The target was eukaryotic translation initiation factor 5A from Candida albicans.

Target sequence: MAEEDHTFETADAGAALTFPMQCSALRKNGHVVIKNRPCKIVDMSTSKTGKHGHAKVHLVAIDIFTGKKLEDLSPSTHNMEVPNVSRQEFQLLDIDDGYLSLMTADGDTKDDVKVPEGELGDKLQSEFDEGKDLIVTIISAMGEEAAISYKEAPKGSA

Starting minibinder sequence: DVLRRIFRTYLRIMRFLSRYYDYLVEKSEDDGGEGSEEAVEAEFMKVYNKYMKFFRRIARRRLRRQ

Computed backbone of the complex, before any changes:
Amino acid sequence: MAEEDHTFETADAGAALTFPMQCSALRKNGHVVIKNRPCKIVDMSTSKTGKHGHAKVHLVAIDIFTGKKLEDLSPSTHNMEVPNVSRQEFQLLDIDDGYLSLMTADGDTKDDVKVPEGELGDKLQSEFDEGKDLIVTIISAMGEEAAISYKEAPKGSA
Amino acid sequence: DVLRRIFRTYLRIMRFLSRYYDYLVEKSEDDGGEGSEEAVEAEFMKVYNKYMKFFRRIARRRLRRQ
Repeated sequence: MAEEDHTFETADAGAALTFPMQCSALRKNGHVVIKNRPCKIVDMSTSKTGKHGHAKVHLVAIDIFTGKKLEDLSPSTHNMEVPNVSRQEFQLLDIDDGYLSLMTADGDTKDDVKVPEGELGDKLQSEFDEGKDLIVTIISAMGEEAAISYKEAPKGSA
Repeated sequence: DVLRRIFRTYLRIMRFLSRYYDYLVEKSEDDGGEGSEEAVEAEFMKVYNKYMKFFRRIARRRLRRQ
């Protein structure tokens, strides 16, 4: 029995939004589903309970979209759901009616992502209005998408 | 000015397409014997057409919102 079988099952899930992983295999800065939310793990601690060496893992994580802190307690051998999280960079072409018009180097286009709330969105709007060429990072997980950061495009490209 | 914003979007797309063309040429040269000019042009036109379609959608949307 090889650990490859677990990895192959995860890879073969294809378009699945999540895949299973033993709680003991989770790592800080990895991801986990808590209360049906995709979260980034920011802290983990393990405590032993019972007489047979059973360990419980206390997870502290941040919802990657809302920023809310979530916690969970799970036996170390329990299977957790791990979201497939993707990040992709897009060049920003337009901001209109609160939405971003985006394109990639590969020819993909996207125009259904909202300007982020708060300071990030305000700065993004301001710098775009100044005429800067901006590259926006979109994070996607479990059917949600959001802009999480941006940077000015390298000179020579604009 | 709605028309000025539309024109700026067009220019951003043209700059990107210029860089994409250069990338395709460089990639074809790095791949060795598969660097046919026809293959590069076909891929470029595919992406060009996608972006012109997207540009027209952006422009149409802004003109309607006026």

All structures were predicted, and each edit was judged by comparing computed interface scores, with nothing measured experimentally.

## Candidate 1: K50R

K50R was inferior by the score to the starting design, which remained the reference (the best design so far). Lysine and arginine at this site in the binder's second helix both rested against target Gly107, so the contacts did not explain the difference.

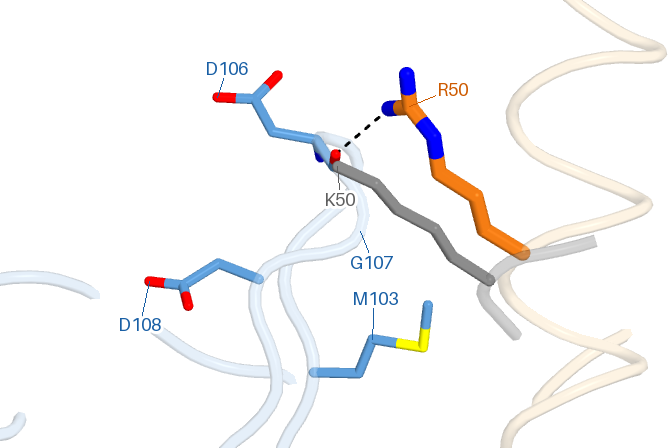
K50R near target Asp106, Gly107 and Asp108, with the old side chain gray, the new one orange and target residues blue. Here and below, any dashes link polar atoms that lie close in one sampled model; the text goes by what most predictions agree on, which may be fewer bonds.

## Candidate 2: R65N

With R65N, predicted binding was greatly reduced. Arg65, near the binder's C-terminus, had formed salt bridges with target Asp96 and Asp97, whereas the edited binder could not be placed with confidence. Short, neutral asparagine was probably a poor match for this acidic patch.

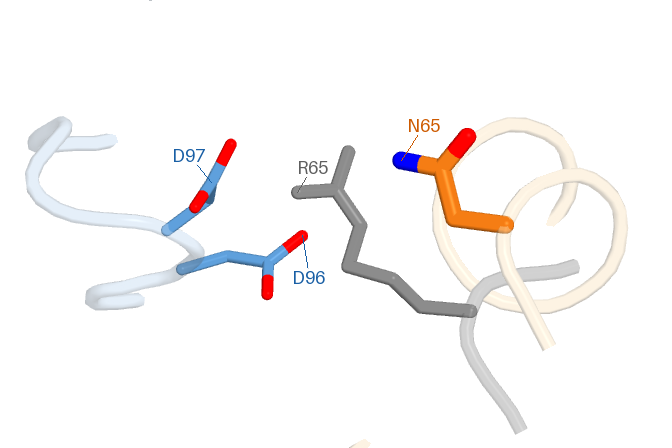
R65N beside target Asp96 and Asp97.

## Candidate 3: K27E

K27E improved the modelled interface and was carried forward in the new reference. Neither lysine nor glutamate at this first-helix position touched the target consistently. The charge reversal may have acted within the binder, but the contacts offered no explanation.

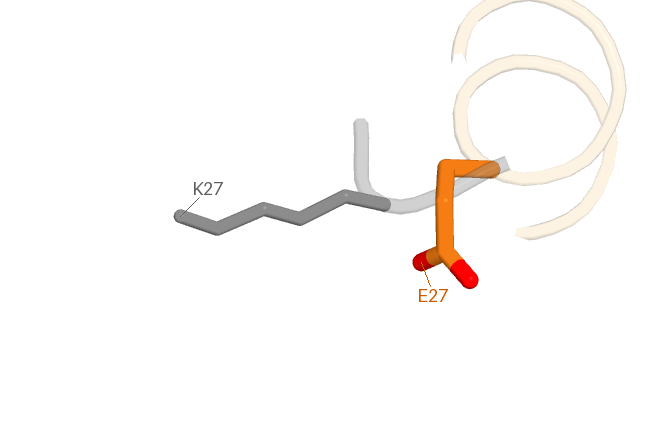
K27E, with no target residue close enough to be drawn.

## Candidate 4: R12Q

The R12Q candidate was expected to be a much weaker binder than the reference. From the first helix, Arg12 had lain against target Leu93 and Phe128, hydrogen-bonded to the backbone of Phe128 and Lys132, and paired with Asp133. Glutamine gave no reliable complex, plausibly because it lacks arginine's charge and reach.

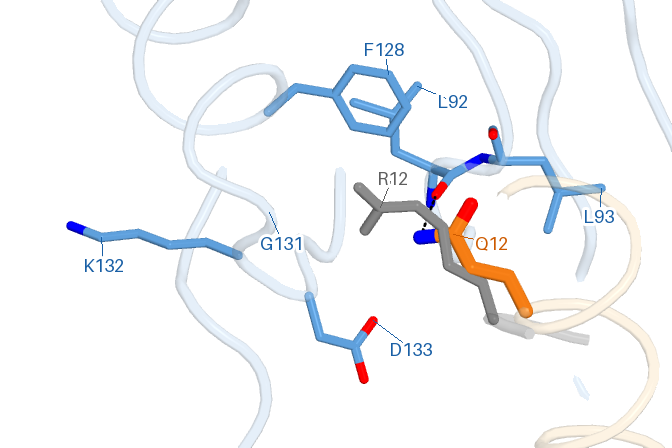
R12Q among target Leu93, Phe128, Lys132 and Asp133.

## Candidate 5: K50G

K50G reduced predicted binding and was discarded. Glycine did not sustain the lysine's contact with target Gly107, and binder Arg12 lost its hydrogen bond to the backbone of target Phe128. Lost packing or a more flexible helix may have contributed, although neither would account for the earlier result with arginine.

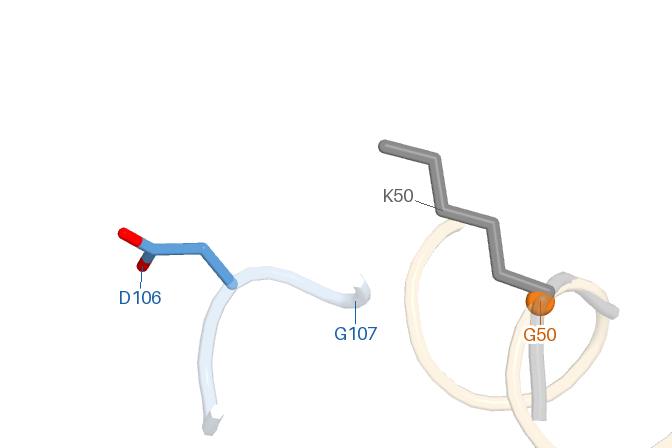
K50G next to target Asp106 and Gly107.

## Candidate 6: R62Y

R62Y greatly improved predicted binding and joined K27E in the reference. Late in the second helix, Arg62 had formed salt bridges with target Asp94 and Asp96 and a hydrogen bond to the Ile95 backbone. Tyrosine instead lay against both aspartates and hydrogen-bonded to Asp94.

Elsewhere, binder Arg5 gained salt bridges to the same aspartates, and binder Arg12 exchanged a backbone hydrogen bond at target Phe128 for one at Leu93. Binder Tyr51 lost its bond to the target Thr104 backbone, and binder Ile58 its contact with target Ser101. The benefit may have come from adding aromatic packing while Arg5 took over the charge pairing.

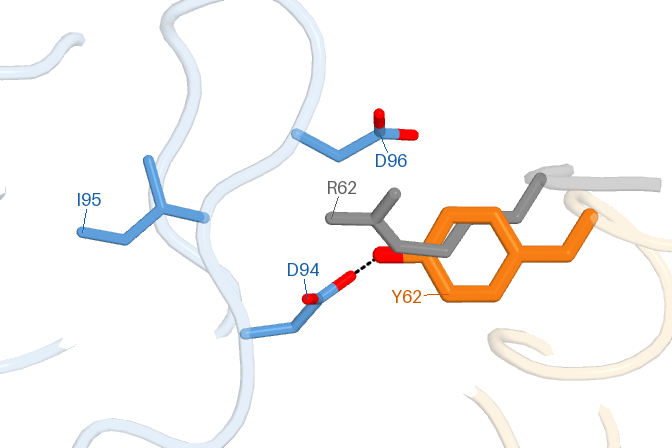
R62Y alongside target Asp94, Ile95 and Asp96.

## Candidate 7: Y51F

The modelled interface deteriorated sharply with Y51F. In the reference, Tyr51 of the second helix contacted target Met103, Ala105 and Gly107 and hydrogen-bonded to Gln91 and the Ala105 backbone. Phenylalanine lacks only the hydroxyl, yet the binder's placement became uncertain, suggesting that these polar bonds helped anchor it.

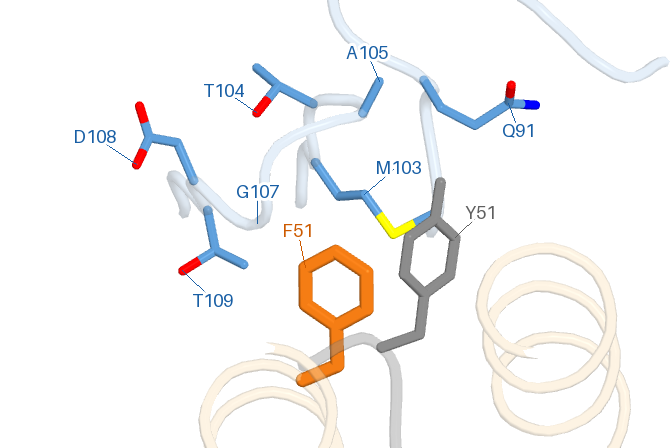
Y51F with target Gln91, Met103, Ala105 and Gly107.

## Candidate 8: R12I

R12I was far inferior by the score. Binder Arg12 had combined packing against target Leu93 and Phe128 with a bond to the Leu93 backbone and a salt bridge to Asp133. Isoleucine can supply neither polar interaction, and no dependable arrangement emerged, so hydrophobic character alone appeared insufficient.

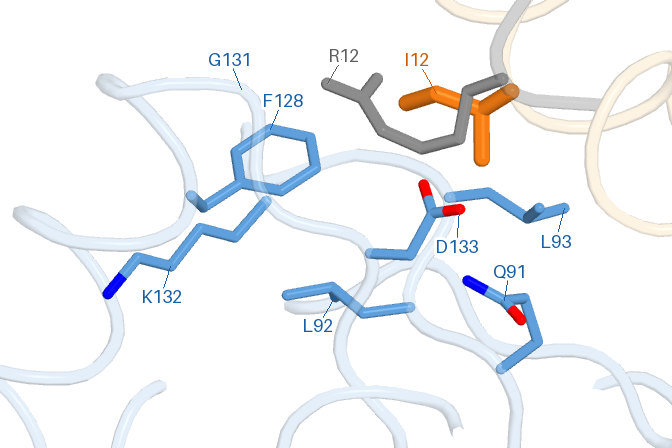
R12I near target Leu93, Phe128 and Asp133.

## Candidate 9: F16S

Predicted binding fell steeply with F16S. The ring of Phe16, in the first helix, had covered target Gln91, Leu93 and Asp133, while serine only grazed Gln91. Binder Arg12 and Tyr51 also lost their hydrogen bonds to target Leu93 and Gln91, respectively. Removing the ring probably loosened the surrounding interface, and gains such as a salt bridge from binder Lys50 to target Asp108 did not compensate.

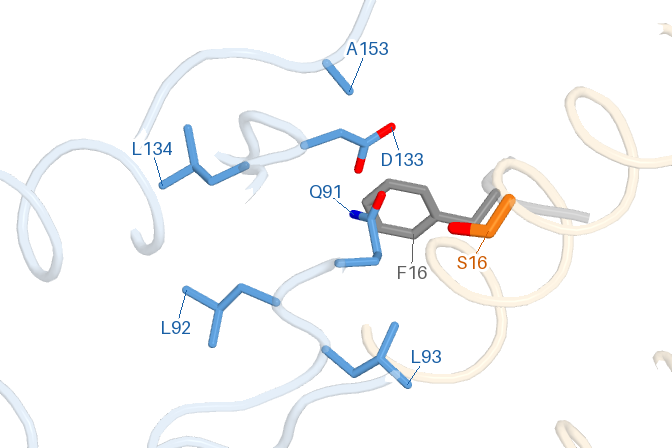
F16S beside target Gln91, Leu93 and Asp133.

## Candidate 10: F54V

F54V was expected to give a much weaker binder. Phe54, in the second helix, had spanned target Leu93, Ser101, Met103, Thr109 and Asp111, whereas valine reached Met103, Gly107 and Thr109. The binder shifted, and its Arg12 lost hold of target Leu93 and Asp133. The small, branched side chain apparently could not replace a broad ring on these strands.

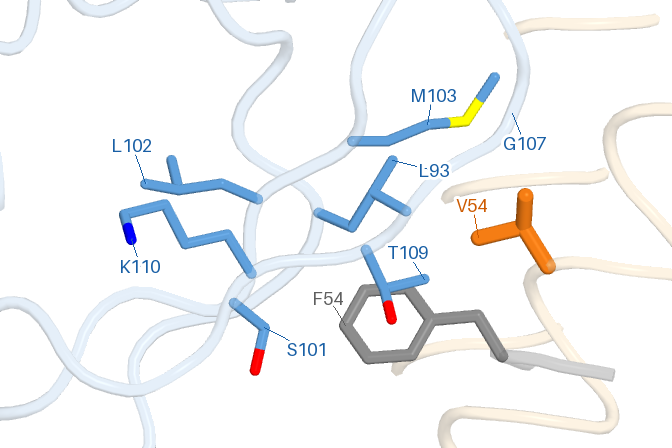
F54V among target Leu93, Ser101, Met103, Gly107 and Thr109.

## Candidate 11: F54W

F54W left predicted binding essentially unchanged, and the reference kept Phe54. Tryptophan preserved the contacts with target Leu93, Ser101, Met103 and Thr109 and touched Asp94 in place of Asp111. Other contacts were traded, with binder Lys50 gaining a salt bridge and binder Arg12 and Arg61 losing hydrogen bonds. The site seemed to accept a larger aromatic ring without benefiting from it.

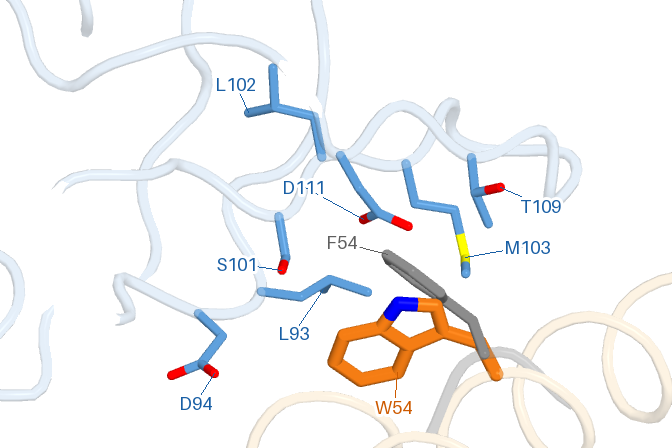
F54W with target Leu93, Asp94, Ser101, Met103 and Thr109.

## Candidate 12: R12N

R12N caused a large deterioration in the modelled interface. No trustworthy placement remained to compare with the arginine's contacts at target Leu93, Phe128 and Asp133. Together with glutamine and isoleucine, asparagine suggested that this position depended on a long, positively charged hydrogen-bond donor.

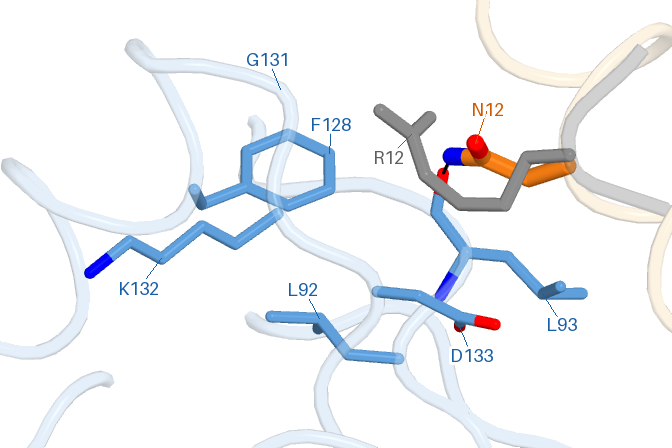
R12N next to target Leu93, Phe128 and Asp133.

## Candidate 13: F54L

By the score, F54L was markedly inferior to the reference. Where phenylalanine had covered the target surface around Leu93, Met103 and Thr109, leucine left the binding mode unresolved. Since valine had also fared poorly and tryptophan had been tolerated, a flat aromatic face probably mattered more than hydrophobicity alone.

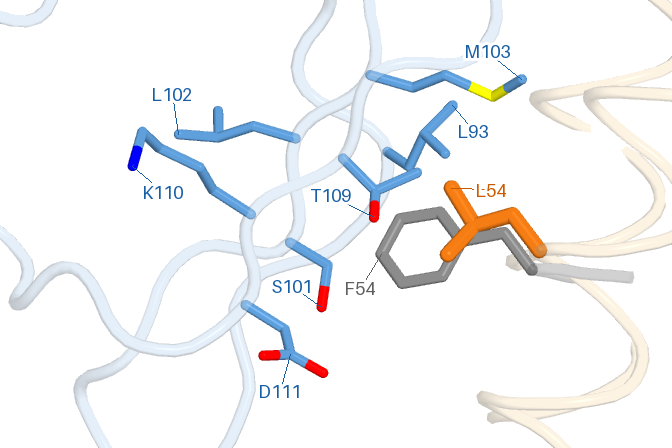
F54L near target Leu93, Ser101, Met103 and Thr109.

## Candidate 14: I58G

I58G strongly reduced predicted binding. Ile58 of the second helix had touched only target Asp94 in the reference, yet the glycine variant could not be positioned reliably. That modest contact hardly explained so large an effect, and glycine may also have destabilized the helix carrying Phe54 and Tyr62.

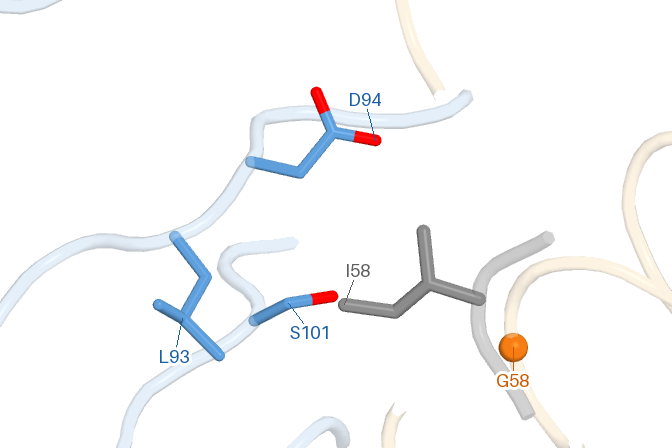
I58G beside target Leu93, Asp94 and Ser101.

## Candidate 15: F16Y

F16Y was about level with the reference by the score and was not retained. Tyrosine kept the ring's contacts with target Gln91, Leu93 and Asp133 and added hydrogen bonds to the backbone of Leu92 and Leu134. Binder Ile58 gained contact with target Leu93, while binder Arg5 lost its salt bridge to target Asp96. Given the result with serine, the ring appeared to be the important feature.

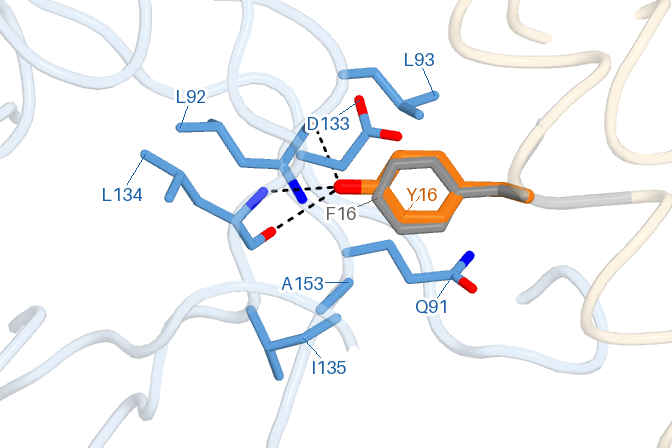
F16Y among target Gln91, Leu92, Leu93, Asp133 and Leu134.

## Candidate 16: R15K

With R15K, the candidate was expected to bind far more weakly. Arg15 of the first helix had formed a salt bridge with target Asp133, and lysine yielded no convincing complex despite keeping the charge. The reach and hydrogen-bonding geometry of arginine's guanidinium group may have been needed.

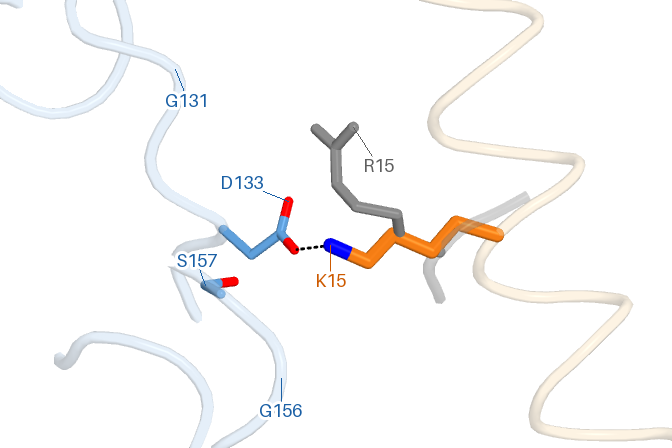
R15K near target Gly131, Asp133, Gly156 and Ser157.

## The final design and the target's preferences

The best design was K27E+R62Y, which was far superior to the starting design by the score.

Final sequence: DVLRRIFRTYLRIMRFLSRYYDYLVEESEDDGGEGSEEAVEAEFMKVYNKYMKFFRRIARRYLRRQ

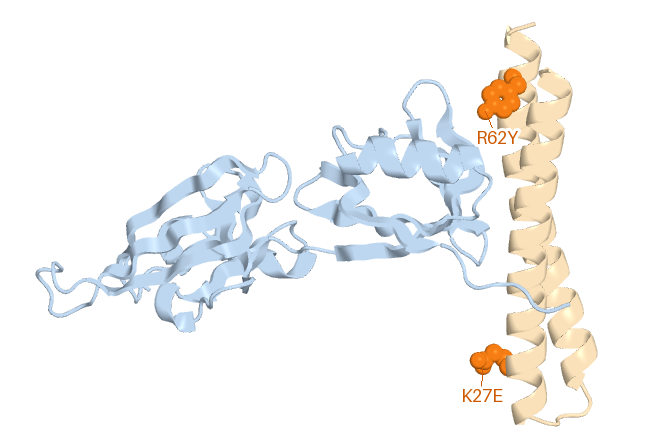
The final complex, with the target pale blue, the binder pale orange and the side chains changed by K27E+R62Y as orange spheres.

The predictions favored a binder that laid aromatic rings across the target strands bearing Leu93 and Met103, with arginines addressing the acidic patches on either side. Binder position 16 accepted phenylalanine or tyrosine, position 54 accepted phenylalanine or tryptophan, and position 51 preferred tyrosine with its hydroxyl. Near target Asp133, arginine was favored at binder positions 12 and 15 over every replacement tried. Around target Asp94 and Asp96, the preferred binder combined Tyr62 with Arg65, supported by salt bridges from Arg5 and Arg61, neither of which was edited.

The predictions also favored keeping binder Lys50 and Ile58 and placing glutamate at position 27, away from the interface. They argued against small or aliphatic replacements for the central rings, neutral replacements for Arg12 or Arg65, and glycine at helical contact sites. Even the conservative edits K50R, Y51F and R15K reduced predicted binding, the latter two severely.